A phenylalanine closes the target chain shown here, and its ring lies among side chains from two of the binder's helices. The target is an ester cyclase from a Caldilineaceae bacterium, and the design is a 72-residue minibinder. Nothing here is measured: structures and binding outcomes alike are computed predictions.

Target sequence: MCCIELYWAAWHGHDAQALVSLYALDGVYQDPLTDKPLKGMAIGTHACTFWEALPDLRFALTETLRADGLIAVTWTLNGVCTGMWQGVPPSGRTICLPGATHFQIVQRRIRSVQSYFDVKTLLEQLDF

Starting binder: MDEIERSLRRRGMGLLLVRIKRFFEIEDPEEKAKAAADLNELLDRVREYFKERGGDLDELVERIREAFRRYR

Predicted starting complex, target first:
Amino acid sequence: MCCIELYWAAWHGHDAQALVSLYALDGVYQDPLTDKPLKGMAIGTHACTFWEALPDLRFALTETLRADGLIAVTWTLNGVCTGMWQGVPPSGRTICLPGATHFQIVQRRIRSVQSYFDVKTLLEQLDF
Amino acid sequence: MDEIERSLRRRGMGLLLVRIKRFFEIEDPEEKAKAAADLNELLDRVREYFKERGGDLDELVERIREAFRRYR
């Protein structure tokens, strides 16, 4: 079973427990909005801030590149911002944000996830 | 600014923090003065939104304003 397919399914299903369960015990998540790498339940809490902001959140995946346990996925993040996003009040604006996620998989569990996107572009789309 | 950053991160306001940091990265003084007015308006929107939800950001907002007051 490909844990990357389960990863995106958890995001689209707003399933914090499913998302966290895909990580190894010491697995970490990081993106431009995190202060430091997140572990365990903090990963789920962080994902909840995205779901609060974008109840219709969808990652539209474009390309996947694989080299053993290293996987890179490019995507656009889509949704209408009807909730607060980490201190930014909702704008009702539509988001179409390009980005990429890098995975390290070891023994069928996520060792690390690093997402990349341009926060300046995000703020412009939110009119903030 | 270090205290402001720590406070915002403790509150889970990473995106707001990035927006504030972008103001301080502006180098052109005329552009920065205009941006300061915009940031004041945005901070008022944040404070009002939290107040409606039972929060109180008055002190934090004032500290942020103090940090950029000289650029107006």

Besides Phe128, the target offers a loop from Met84 to Pro90, a helix bearing Val119, Lys120, Leu122 and Leu123, and another loop with Leu33 and Asp35. All changes are made to the binder, each trial building on the current lead, which at first is the starting design.

## Trial 1

Val18Pro/Arg22Tyr/Arg45Gln replaces residues that rest on target Val119, Lys120 and Phe128, respectively. The result is a far poorer predicted binder. Pro18 meets target Leu123, Tyr22 finds no steady partner, and Gln45 grazes target Pro89. Proline may distort the binder's second helix, though its effect is not isolated.

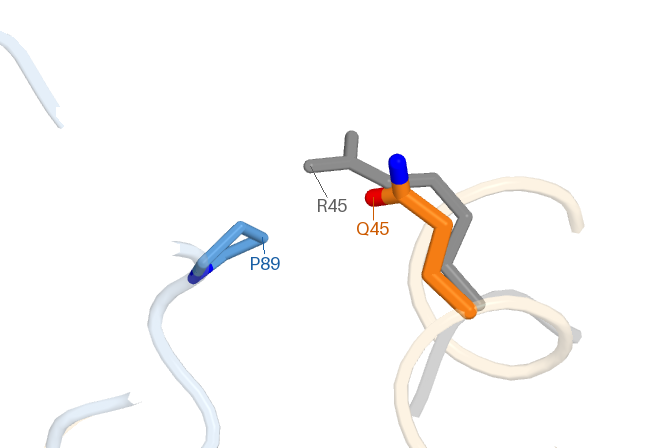
Arg45Gln near target Pro89, with the old binder laid onto the new pose, the old side chain gray, the new one orange and target residues blue. The close-ups each come from a single predicted structure, whose polar contacts are dashed; a bond that most other predictions lack is treated as absent in the text.

## Trial 2

In Met13Leu/Arg22Phe/Gly55Val, the old methionine touches target Gln86 and Gly87, the arginine sits by target Lys120, and the glycine has no steady contact. This is a better predicted binder and becomes the current lead. Leu13 keeps the same partners, Phe22 spreads over target Val119, Lys120 and Leu123, and binder Phe50 gains target Gly87. Trading charge repulsion for nonpolar packing plausibly helps, but the three changes share the result.

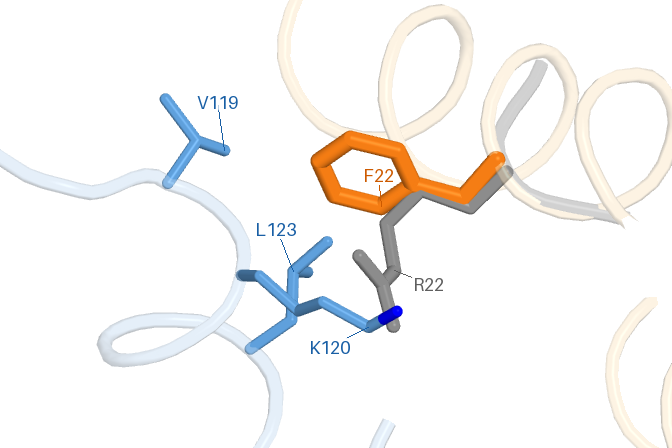
Arg22Phe with target Val119, Lys120 and Leu123.

## Trial 3

Phe22Tyr/Leu42Ile/Phe50Trp alters contacts with the target's helix, its Phe128, and its Met84 and Gly87, respectively. These changes give a much poorer predicted binder. Tyr22 hydrogen-bonds to the backbone of target Lys120 but leaves Val119, Ile42 keeps its partner, and Trp50 loses target Gly87. The larger rings may fit less closely.

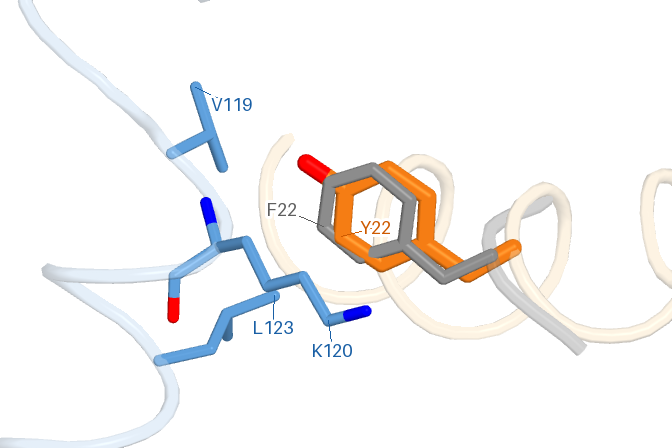
Phe22Tyr beside target Val119, Lys120 and Leu123.

## Trial 4

Arg9Phe/Leu16Tyr/Phe22Met changes Phe22, on the target helix, and two other contacts. Arg9 forms a salt bridge with target Asp35, while Leu16 touches target Gly87 and Phe128 and hydrogen-bonds to Gln86, backbone to backbone. The variant is a far poorer predicted binder. It cannot be placed reliably, so lost charge pairing and crowding at position 16 are only possibilities.

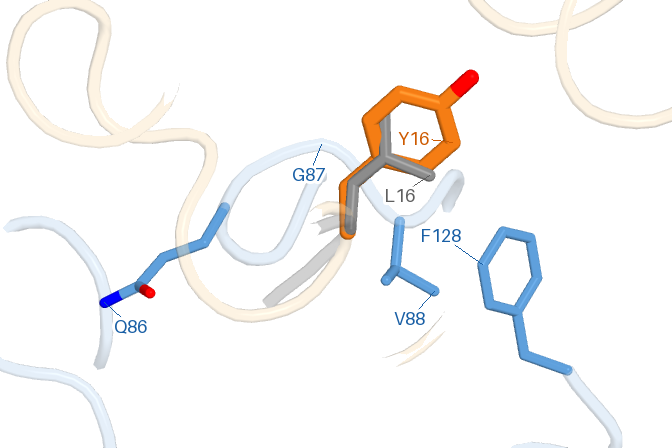
Leu16Tyr among target Gln86, Gly87, Val88 and Phe128.

## Trial 5

Arg9Lys/Gly14Gln/Arg19Met replaces the partner of target Asp35, a glycine that brushes target Gln86, and an arginine that lies on target Leu123 and Phe128 and hydrogen-bonds to the latter's backbone. A much poorer predicted binder results, with no dependable pose. Methionine cannot donate Arg19's hydrogen bond, which may contribute.

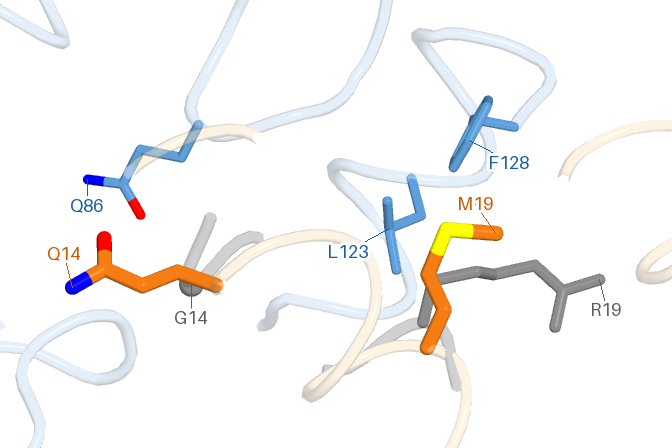
Arg19Met and Gly14Gln laid onto the earlier pose, with target Gln86, Leu123 and Phe128.

## Trial 6

Both glycines in Gly12Asp/Gly14Arg/Leu16Ile lightly touch target Gln86, to which Leu16's backbone bonds. This design is a far poorer predicted binder, and its placement is uncertain. Glycine permits unusual backbone angles, so the turn into the second helix may suffer without it.

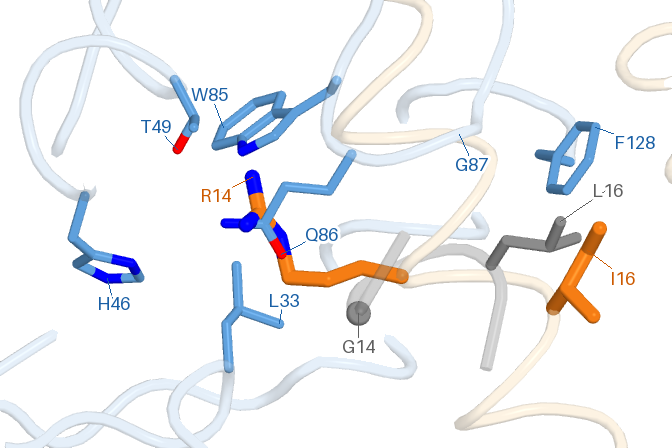
Leu16Ile and Gly14Arg laid onto the earlier pose, near target Leu33, Trp85, Gln86, Gly87 and Phe128.

## Trial 7

Leu15Met/Arg19Tyr/Arg45Tyr replaces a leucine nestled among target Trp85, Gln86, Val88, Leu122 and Leu123, the arginine bonded to target Phe128, and an arginine skimming target Pro89, Asp127 and Phe128. The combination is a much poorer predicted binder. Met15 occupies the same pocket and Tyr45 reaches target Met84 and Pro89, but Tyr19 loses target Leu123 and the hydrogen bond. Binder Leu13, Leu16 and Phe22 also shed contacts, and these losses may outweigh the gains.

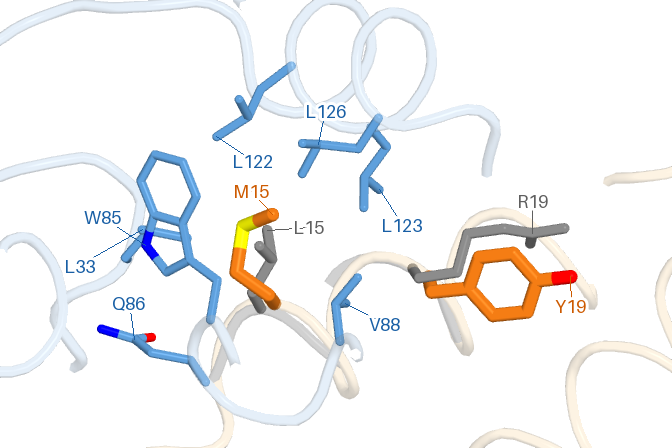
Leu15Met and Arg19Tyr with target Leu33, Trp85, Val88, Leu122 and Leu123.

## Trial 8

Leu13Ser/Gly14Phe/Phe22Arg changes two residues beside target Gln86 and the ring on the target helix. It is a poorer predicted binder than the current lead. Phe14 gains target Leu33 and Asp35 and a backbone bond to Gln86, but Ser13 hardly reaches its former partners. Arg22 again puts positive charge near target Lys120, a likely cost.

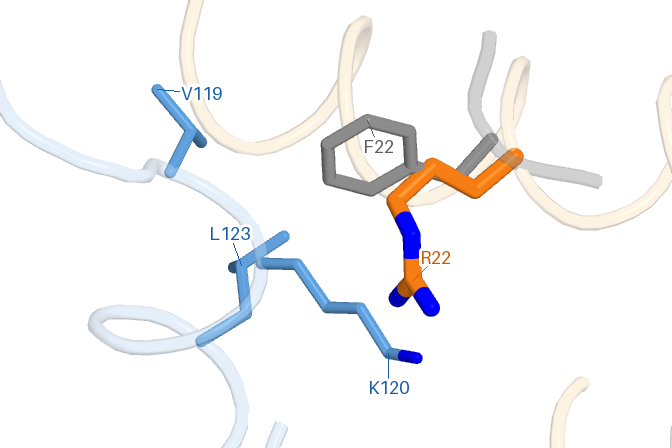
Phe22Arg with target Val119, Lys120 and Leu123.

## Trial 9

In Gly14Ser/Leu42Ile/Arg45His, the leucine rests on target Phe128, while the other two make only glancing contacts. The outcome is a far poorer predicted binder. Ser14 hydrogen-bonds to target Leu33 and Gln86, Ile42 keeps its partner, and His45 meets target Pro89. However, binder Leu13 leaves the target loop and Leu15 loses its backbone-to-backbone bond with target Gln86, suggesting a less favorable seating.

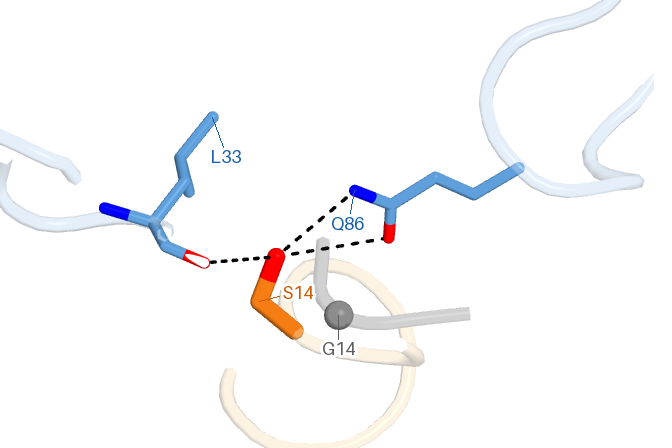
Gly14Ser beside target Leu33 and Gln86.

## Trial 10

Leu16Val/Arg19Met/Phe50Gln replaces two neighbors of target Phe128 and the ring on target Met84 and Gly87. This makes a much poorer predicted binder. No reliable pose emerges; reduced nonpolar coverage and the missing arginine hydrogen bond are plausible causes.

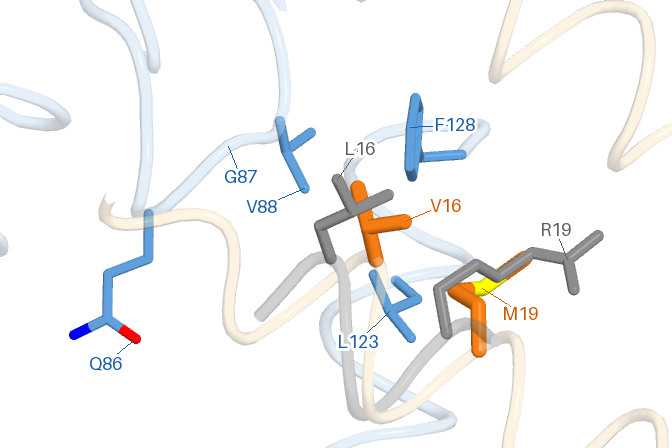
Arg19Met and Leu16Val laid onto the earlier pose, with target Gln86, Gly87, Val88, Leu123 and Phe128.

## Trial 11

Gly14Asn/Leu42Ser/Tyr49Met changes the glycine near target Gln86, the leucine on target Phe128, and a tyrosine covering target Met84, Pro89 and Pro90. The variant is a poorer predicted binder. Ser42 and Met49 keep those partners, and Asn14 bonds to the backbone of target Leu33. Binder Leu15 loses its backbone pairing with target Gln86 and Phe22 slips off target Val119, which may account for the decline.

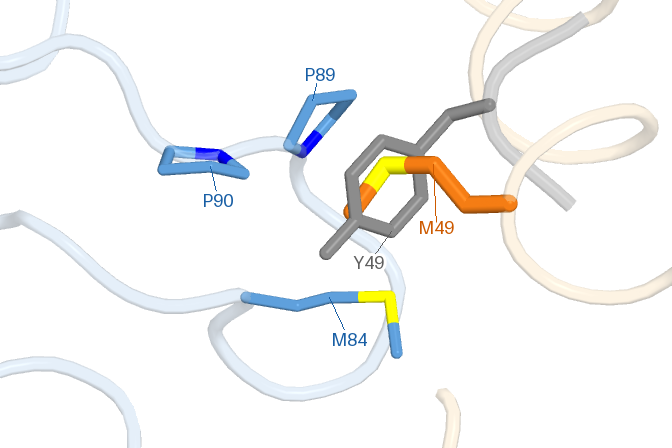
Tyr49Met against target Met84, Pro89 and Pro90.

## Trial 12

Leu15Phe/Phe22Asn/Phe50Ile alters contacts with the target's Trp85 pocket, its helix and its Met84, respectively. What results is a far poorer predicted binder without a trustworthy placement. Phenylalanine may overfill the pocket, and asparagine offers the helix little nonpolar surface.

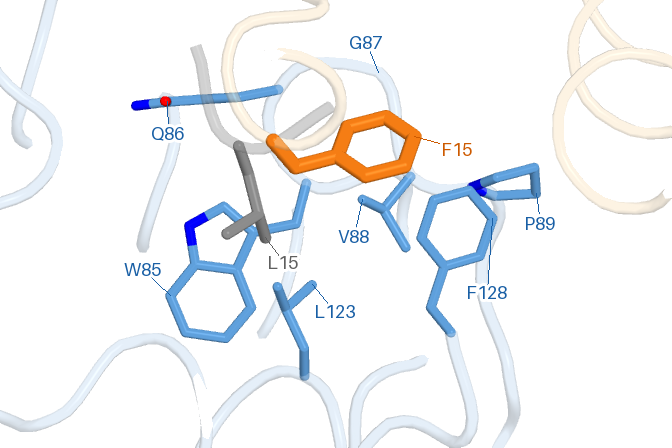
Leu15Phe laid onto the earlier pose, among target Trp85, Gln86, Val88, Leu123 and Phe128.

## Trial 13

Arg19Tyr/Val46Lys/Phe50Ala replaces the arginine on target Leu123 and Phe128, a valine on target Pro89 and Phe128, and the ring on target Met84. The design is a much poorer predicted binder. Its pose is unresolved, but charge in a nonpolar spot and the loss of a ring could both hurt.

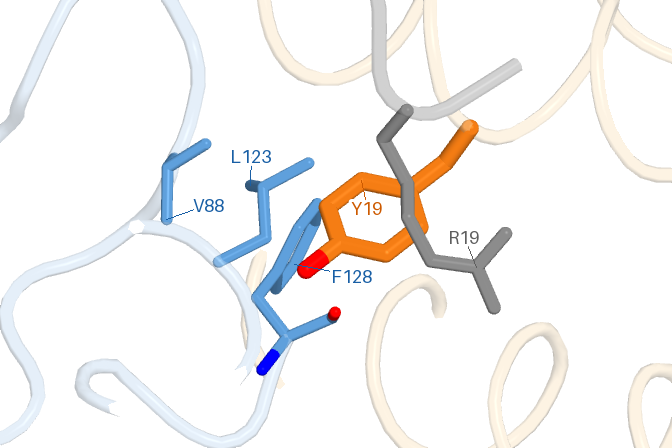
Arg19Tyr laid onto the earlier pose, with target Val88, Leu123 and Phe128.

## Trial 14

All three residues replaced in Leu13Phe/Leu16Phe/Phe50Pro touch the target loop at Gly87. The trial yields a poorer predicted binder. Both new rings keep the leucines' partners, but Pro50 touches only target Met84, and binder Leu15 loses its backbone pairing with target Gln86. Added bulk may shift that segment, and proline may unsettle the third helix.

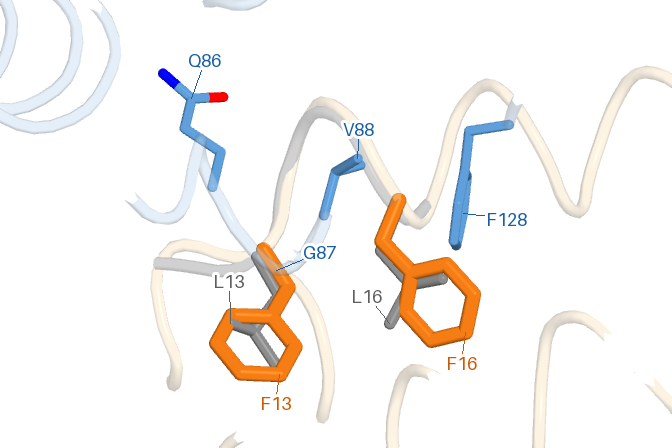
Leu16Phe and Leu13Phe with target Gln86, Gly87, Val88 and Phe128.

## Trial 15

Arg9Met/Gly12Asn/Val46Gln changes the partner of target Asp35, a glycine grazing target Gln86, and the valine on target Pro89 and Phe128. It is a far poorer predicted binder, with no convincing pose. Removing the salt bridge and making a nonpolar contact polar are possible reasons.

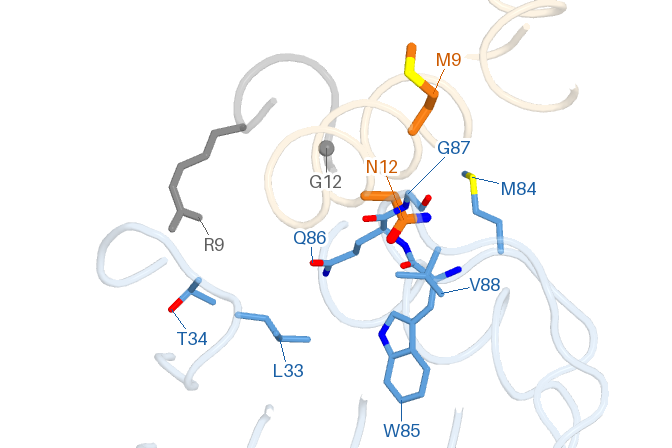
Arg9Met and Gly12Asn laid onto the earlier pose, near target Leu33, Thr34, Trp85 and Gln86.

## Trial 16

In Leu42Lys/Asp58Ser/Arg65Lys, the leucine touches target Phe128, while the other two sit in the fourth helix without steady target contacts. The variant is a better predicted binder and takes over as the current lead. Lys42 still lies against Phe128, and binder Leu15 trades packing on target Gln86 for Leu33 while keeping its backbone bonds. Lysine may suit the negative charge around target Asp127 and the chain end, but no salt bridge appears, and the contacts do not clearly explain the gain.

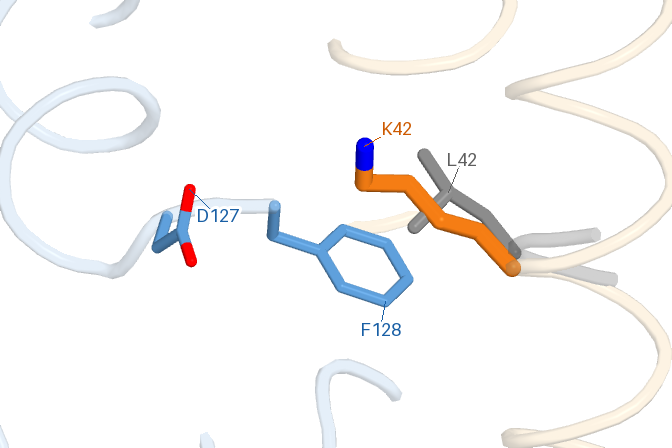
Leu42Lys beside target Asp127 and Phe128.

## Trial 17

Leu13Phe/Leu15Glu/Arg19Glu replaces the leucine on target Gln86 and Gly87, the pocket leucine, and the arginine bonded to target Phe128. A much poorer predicted binder follows, and it cannot be positioned with confidence. Burying glutamate in the nonpolar pocket is probably costly, and Glu19 cannot donate arginine's hydrogen bond.

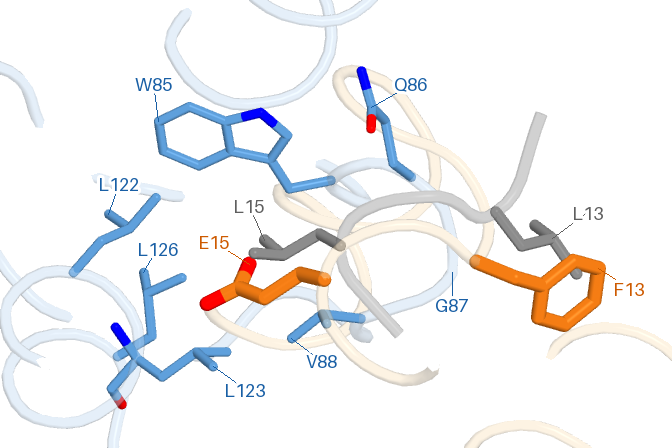
Leu15Glu and Leu13Phe laid onto the earlier pose, with target Trp85, Gln86, Gly87, Val88, Leu122 and Leu123.

## What the predictions favor

The best design comes from trial 16 and carries Met13Leu/Arg22Phe/Leu42Lys/Gly55Val/Asp58Ser/Arg65Lys. It is a far better predicted binder than the start, with a confidently modelled interface.

Final binder: MDEIERSLRRRGLGLLLVRIKFFFEIEDPEEKAKAAADLNEKLDRVREYFKERGVDLSELVERIKEAFRRYR

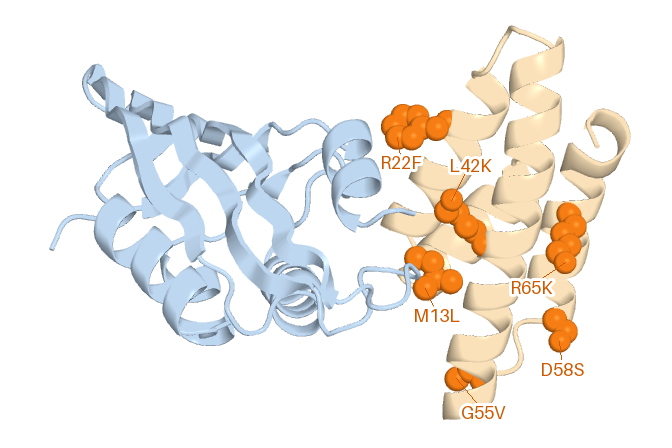
The final complex, with the target pale blue, the binder pale orange and side chains that differ from the start as orange spheres.

Because changes come in groups, preferences at single positions are inferences. The predictions favor leucines at binder positions 13, 15 and 16 along the target loop, with Leu15 in the nonpolar pocket and the backbones of Leu15 and Leu16 bonded to target Gln86. On the target helix, they favor binder Val18 and Phe22.

Target Phe128 is best surrounded by binder Leu16, Val46, Lys42 and a hydrogen-bonding Arg19. At the edges, binder Arg9 pairs with target Asp35, and the aromatic Tyr49 and Phe50 cover the target loop around Met84.

The predictions argue against positive charge beside target Lys120, charged or polar side chains at binder positions 15 and 46, proline in the contacting helices, and replacing binder Gly12 or Gly14. They favor preserving close nonpolar packing and the backbone pairing with target Gln86 over adding hydrogen bonds at their expense.